Fitting a minibinder to the ribonuclease VapC

How does a protein grip a surface that is both greasy and charged? This site on VapC, a ribonuclease from Clostridia, mixes leucine, isoleucine and tyrosine with many acidic side chains. A binder must cover the nonpolar parts without stranding polar groups that would otherwise pair with water.

The target sequence: MKKYVFDSYALLVYLQNEQGADLVEAMIEEAQNETAQILISAVNLGEVAYIIERAAGTKKLNEAMALLETLPIEVVNVNKEFALKAAKYKAKNPIAYADCFTLALGVQTGSQIVTGDPEFHKAADQASIIWLPEKIKAN

The starting binder, 69 residues long: GLEEDLASYEEDYEKLRDRMPAYRAEKAKELLGELREAIDAGDDAAATKIGNTTYAVLIWPTPSNKRLQ

This is the structural model for those sequences.
Amino acid sequence: MKKYVFDSYALLVYLQNEQGADLVEAMIEEAQNETAQILISAVNLGEVAYIIERAAGTKKLNEAMALLETLPIEVVNVNKEFALKAAKYKAKNPIAYADCFTLALGVQTGSQIVTGDPEFHKAADQASIIWLPEKIKAN
Amino acid sequence: GLEEDLASYEEDYEKLRDRMPAYRAEKAKELLGELREAIDAGDDAAATKIGNTTYAVLIWPTPSNKRLQ
């Protein structure tokens, strides 16, 4: 069974129908058909939540969270042990702490990390990464 | 009211079921049934929560909508 870990980027790509959303939807369909498992840490879900609320308000946040509860995506709660594992990655790397939760979860579960965040190039030798398309390039 | 909301969502489901992924359409149908049960039980809090979820499932854009364009 394939295992995916979504970071905040991957989930937002799907929710906002951005470039790469069709790849994320295909993974969701695999999980619905029970041929894959999808995980996201509660920290990364929290990032998705505040980004949506800030951009589009509380009503849109509530709709997004209601939709997410219907999807085959497992939210992994953060206990002390998990937070300290993520902290080890943070201490070693100049990457966001939220990304360290995704990295720790991906390594611990042997999952492929689904992201378009270039920070994950720094962990490419430590984790298996499925890259979403980059956003429109700047001039 | 709750009965009017359910009727509205049922109408939306029939209009949209062929324009969404199968897993979304199946979930929407399931939620409509749960909403009917909550209304019949007089559980207004549950019916409101289920109704909000049903609405979100029905209206949220997905990549599959591109095939319907």
């Amino acid at each position: 069974m394939k295992k995916y870990v979504f970071d905040s980027y991957a989930l937002l790509v799907y929710l906002q129908n951005e470039q790469g959303a069709d790849l994320v939807e295909a993974m969701i369909e695999e999980a619905q058909n029970e041929t894959a498992q999808i995980l996201i840490s509660a920290v990364n879900l929290g990032e998705v939540a505040y980004i949506i609320e800030r951009a589009a308000g509380t009503k849109k946040l509530n709709e997004a969270m209601a939709l997410l509860e219907t999807l085959p995506i497992e939210v992994v709660n953060v206990n002390k042990e998990f937070a300290l594992k993520a902290a080890k990655y943070k201490a070693k790397n100049p990457i966001a702490y939220a990304d360290c939760f995704t990295l720790a979860l991906g390594v611990q579960t042997g999952s492929q990390i689904v992201t378009g965040d270039p920070e994950f190039h720094k962990a490419a030798d430590q984790a298996s990464i499925i890259w979403l398309p980059e956003k429109i390039k700047a001039n | 009211g709750l009965e009017e909301d359910l009727a509205s969502y049922e109408e939306d489901y029939e209009k949209l079921r062929d324009r969404m992924p199968a897993y979304r359409a199946e979930k929407a149908k399931e939620l409509l049934g749960e909403l009917r049960e909550a209304i019949d039980a007089g559980d207004d809090a549950a019916a409101t929560k289920i109704g909000n979820t049903t609405y979100a499932v029905l209206i949220w854009p997905t990549p599959s909508n591109k095939r319907l364009q």

Nothing here is measured: the structures are modelled, and every verdict on binding reflects a computer's assessment of the interface. Each round mutates the template, meaning the best design so far, and is compared with it.

The binder's Tyr23 hydrogen-bonds to the target's Tyr14 and rests on Ile28, Glu29 and Gln32. What does Y23D do? It is predicted to diminish binding, and the complex cannot be modelled reliably. Aspartate probably covers too little surface while bringing negative charge near Glu29.

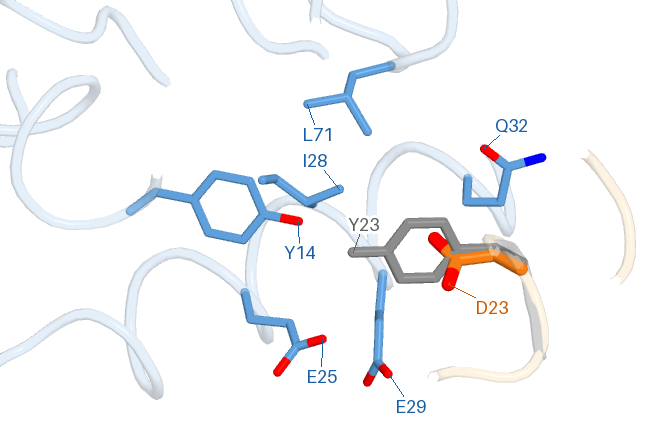
Y23D near the target's Tyr14, Ile28, Glu29 and Gln32, with the old side chain gray, the new one orange and target residues blue. The close-ups each come from a single predicted structure, whose polar contacts are dashed; some don't hold up in repeat predictions, and the text doesn't count them.

What about A56M/S64E, where the binder's Ala56 touches the target's Glu63 and its Ser64 hydrogen-bonds to Glu25? The predicted effect is negative, with no dependable pose. Methionine may crowd the contact, or glutamate may repel Glu25; the pair cannot tell us which.

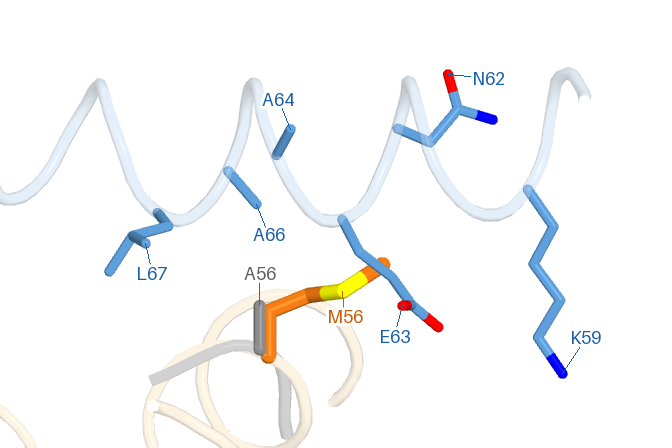
A56M beside the target's Glu63, Ala66 and Leu67.

How does Y23M fare, putting a flexible, nonpolar chain where the ring meets the target's Tyr14 and Ile28? It is a poorer predicted binder, and its placement is uncertain. Greasiness alone seems insufficient here.

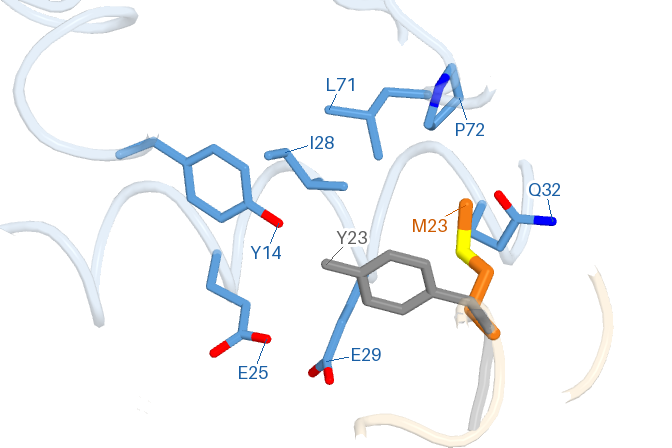
Y23M among the target's Tyr14, Ile28, Glu29 and Gln32.

The binder's Ala56, Val57 and Ser64 meet the target's Glu63, Thr70 and Glu25, respectively. What follows from A56P/V57G/S64A? Predicted binding weakens, and no trustworthy pose emerges. Proline and glycine may unsettle the binder's third helix, and alanine cannot make serine's hydrogen bond.

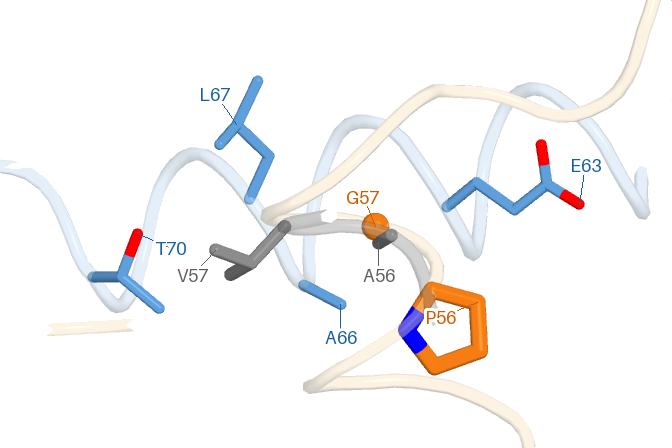
A56P/V57G facing the target's Glu63, Ala66, Leu67 and Thr70.

What happens with Y23R/K27L, which replaces both the ring on the target's Ile28 and a lysine lying against Thr70? The pair is predicted to diminish binding, leaving the pose in doubt. Losing the ring is a plausible cause, though neither mutation is isolated.

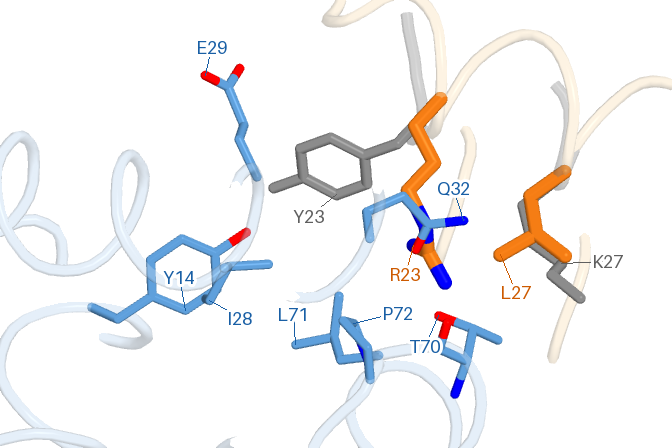
Y23R/K27L near the target's Tyr14, Ile28, Glu29 and Thr70.

The binder's Trp60 hydrogen-bonds to the backbone of the target's Leu15 and contacts Leu15, Lys60, Glu63, Ala64 and Leu67. Its Pro63 lies on Ala21, Asp22 and Glu25. What does W60F/P63N bring? Predicted binding is about unchanged. The pose is too uncertain to explain why, and the original template stays.

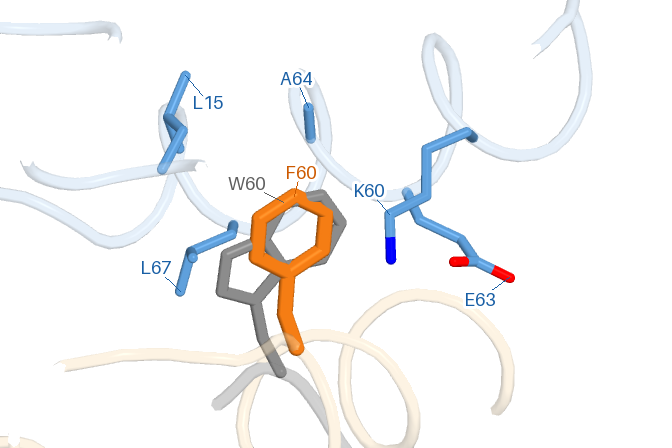
W60F beside the target's Leu15, Glu63 and Leu67.

And W60H alone, at that same contact with the target's Leu15 and Leu67? It is predicted to boost binding and becomes the template. The binder shifts: His60 hydrogen-bonds to the backbone of the target's Tyr14 and nestles against Tyr14, Leu15 and Leu67, while the binder's Arg24 gains a salt bridge to Glu25. A smaller ring that can still hydrogen-bond may let the binder seat better.

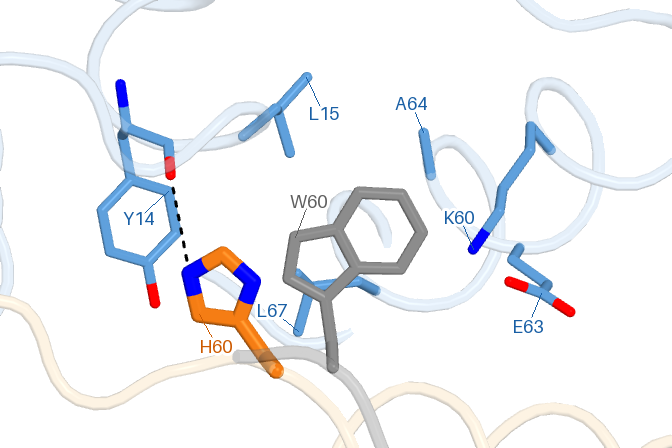
W60H among the target's Tyr14, Leu15 and Leu67.

The binder's Leu31 only grazes the target's Thr70. How much does L31Q matter? The predicted effect is strongly negative, and the pose becomes unreliable. So faint a contact hardly explains this; leucine may instead support the binder's own fold.

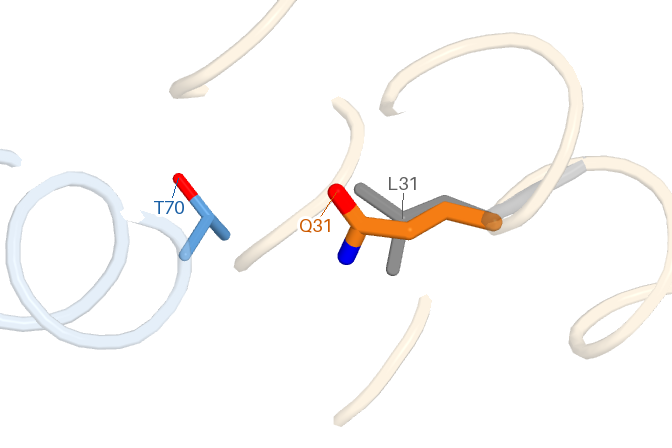
L31Q near the target's Thr70.

The binder's Tyr23 now hydrogen-bonds to the target's Tyr14 and Glu25, and Pro63 still covers Ala21, Asp22 and Glu25. Where does Y23W/P63N lead? To a far poorer predicted binder, without a credible pose. Disturbing both contacts with Glu25 at once may be the cost.

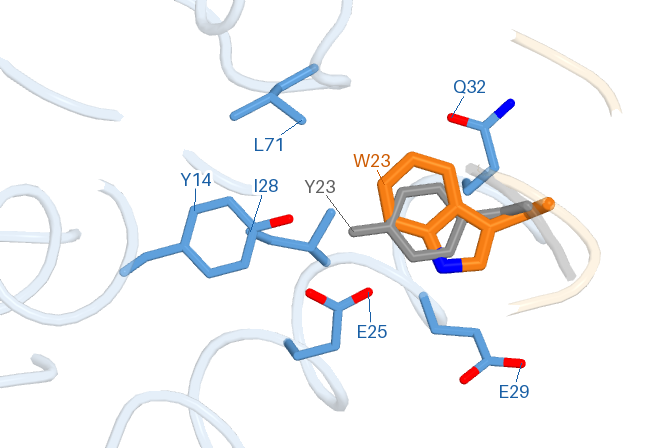
Y23W near the target's Tyr14, Glu25, Ile28 and Glu29.

What of R17K/Y23W/G33E, which replaces the same tyrosine along with two binder residues lacking steady target contacts? It is predicted to diminish binding. Trp23 lies on the target's Ile28, Glu29, Gln32 and Leu71, but tyrosine's hydrogen bonds are gone and the binder's Pro21 leaves Glu25. Lys17 and Glu33 stay clear of the target. Those losses may outweigh the added surface, though the mutations cannot be separated.

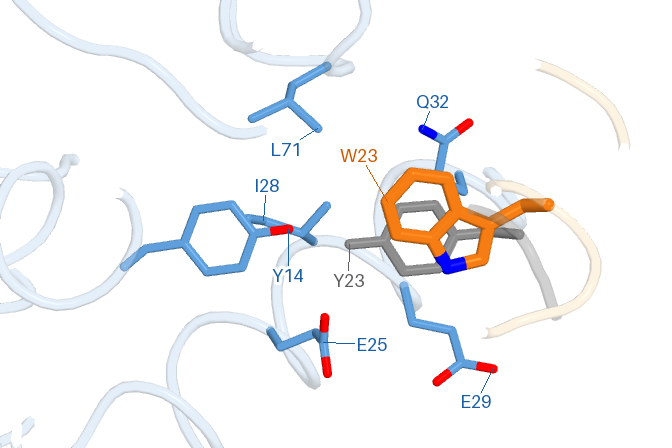
Y23W against the target's Ile28, Glu29, Gln32 and Leu71.

The binder's Pro61 touches the target's Asn17, Pro63 sits on Ala21, Asp22 and Glu25, and Ser64 now has no steady partner. What does P61Q/P63N/S64R do? It is predicted to boost binding greatly, and all three mutations enter the template. Arg64 leans on Asn17 and forms salt bridges with Asp22 and Glu25, while Gln61 and Asn63 make little or no contact. The binder's Arg67 also engages Asn17 and Tyr55 reaches Glu63, though His60 loses its hydrogen bond and Thr53 leaves Ala66. Charge pairing probably helps, as might removing two prolines from a helix.

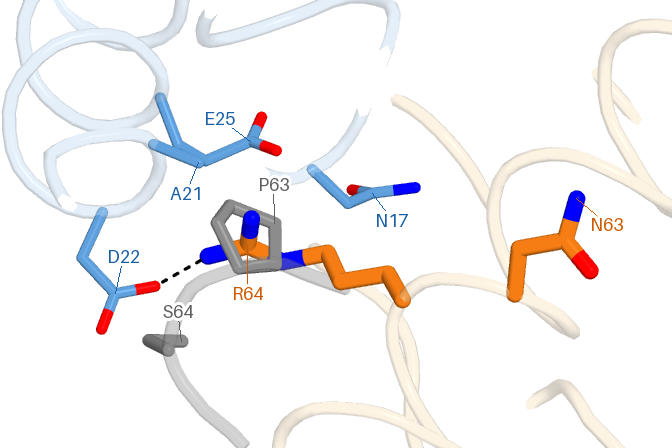
P63N/S64R facing the target's Asn17, Ala21, Asp22 and Glu25.

How does K27W/N52Y compare, given that the binder's Lys27 contacts the target's Thr70 and Asn52 touches nothing steadily? It is a much poorer predicted binder. Trp27 still meets Thr70, and Tyr52 hydrogen-bonds to the target's backbone at Lys59 and Glu63. The binder's Arg24 trades Tyr14 and Glu25 for Thr70. These contacts do not explain the drop, a reminder that new contacts need not help.

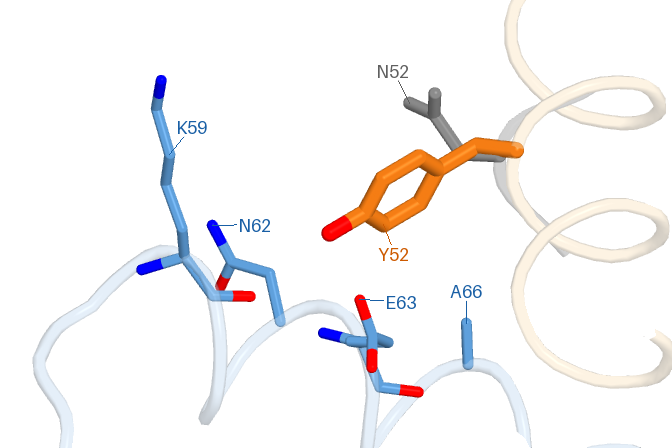
N52Y beside the target's Lys59, Asn62, Glu63 and Ala66.

The binder's Lys27 rests on the target's Thr70, Tyr55 on Glu63, and Arg67 hydrogen-bonds to the backbone of Asn17. What comes of K27L/Y55R/R67Y? The predicted effect is roughly neutral, so the template stands. Leu27 keeps Thr70, Arg55 just brushes Glu63, and Tyr67 touches Asn17 without the hydrogen bond. New hydrogen bonds from the binder's Arg24 and His60 may offset the losses.

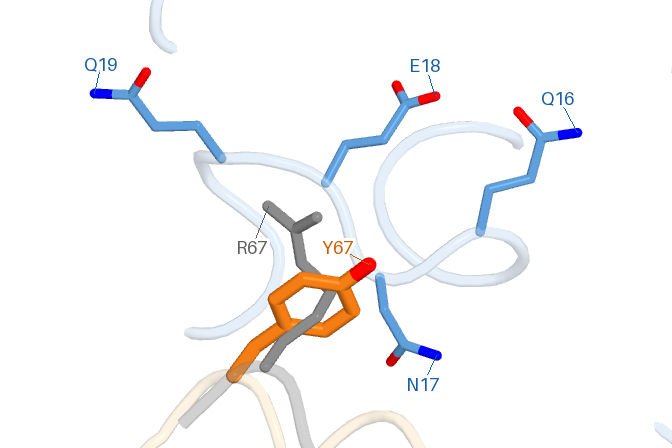
R67Y near the target's Gln16, Asn17 and Glu18.

What happens when I59N replaces a binder residue that scarcely reaches the target's Glu63? Predicted binding falls sharply, and no firm pose remains. As with Leu31, the contacts offer little explanation, and a polar side chain may be disrupting the binder's own packing.

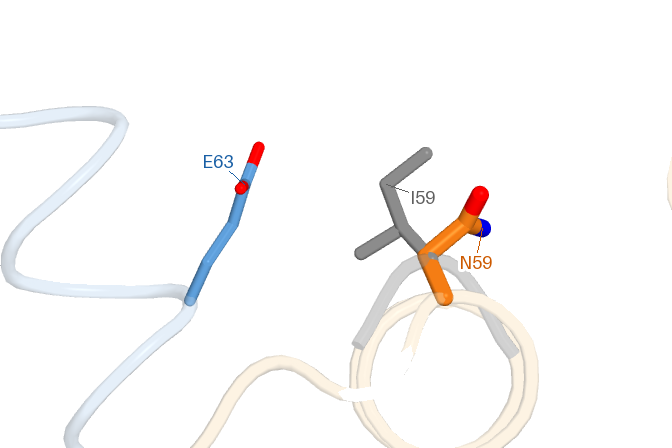
I59N near the target's Glu63.

The binder's Tyr23 hydrogen-bonds to the target's Glu25 and lies along Ile28, Glu29 and Gln32, while Asn65 has no steady contact. What does Y23W/N65L do? It yields a far better predicted binder and the new template. Trp23 keeps Ile28, Glu29 and Gln32 and extends to Leu71 and Pro72. The binder's Arg24 moves to Thr70, and His60 hydrogen-bonds to Tyr14 and Asn17. Leu65 stays off the target but may steady its helix. Since tryptophan appeared in two losing designs, its value likely depends on context, perhaps on Arg64 now holding Glu25.

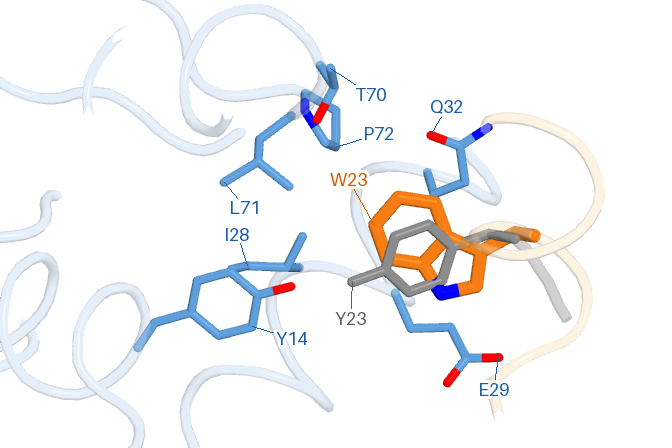
Y23W among the target's Ile28, Glu29, Gln32, Leu71 and Pro72.

The binder's Arg24 hydrogen-bonds to both the side chain and backbone of the target's Thr70. How does R24L fare? It is predicted to diminish binding severely. Leu24 merely skims Tyr14, and Trp23 slips off Pro72. The binder's Lys27 picks up a bond to Thr70's backbone, but this apparently cannot replace arginine's contribution.

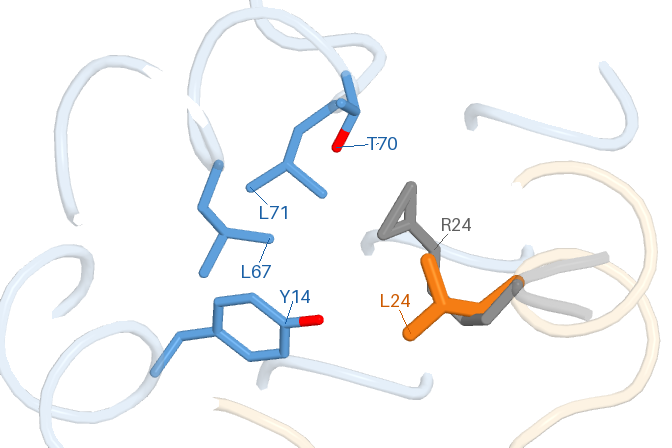
R24L near the target's Tyr14, Leu67, Thr70 and Leu71.

The best design therefore carries Y23W/W60H/P61Q/P63N/S64R/N65L. It is a far better predicted binder than the start, with a confidently modelled interface.

Its sequence: GLEEDLASYEEDYEKLRDRMPAWRAEKAKELLGELREAIDAGDDAAATKIGNTTYAVLIHQTNRLKRLQ

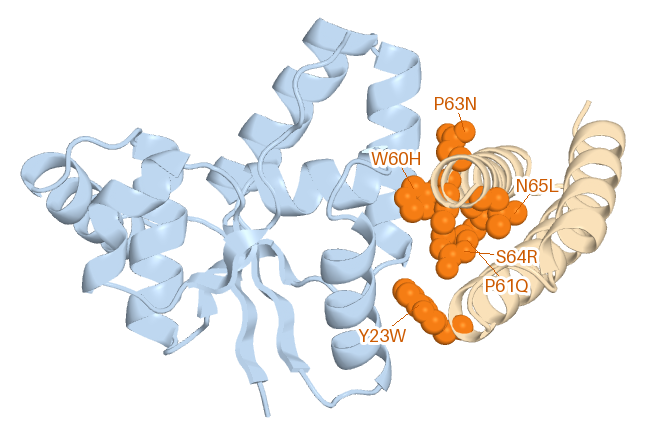
The final complex, with the target pale blue, the binder pale orange and side chains changed from the start as orange spheres.

So what does this target want? The predictions favor an aromatic ring at binder position 23 over the target's Ile28, Glu29 and Gln32, with tryptophan reaching Leu71 and Pro72 in a suitable background. They favor a compact, hydrogen-bonding histidine at 60 against Tyr14, Leu15 and Leu67, and arginine at 24 to hold Thr70. Positive charge suits the acidic rim: in the final model, the binder's Arg64 pairs with Glu25, Arg67 with Asp22 and Lys49 with Glu69, though none is tested alone. Ala56 and Val57 supply small contacts with the target's helix from Glu63 to Thr70.

The predictions argue against nonaromatic side chains at binder position 23, leucine at 24, and polar replacements for Leu31 or Ile59, however little those two touch the target. More tentatively, they discourage glutamate at 64, proline or glycine at 56 and 57, and bulky rings added together at 27 and 52.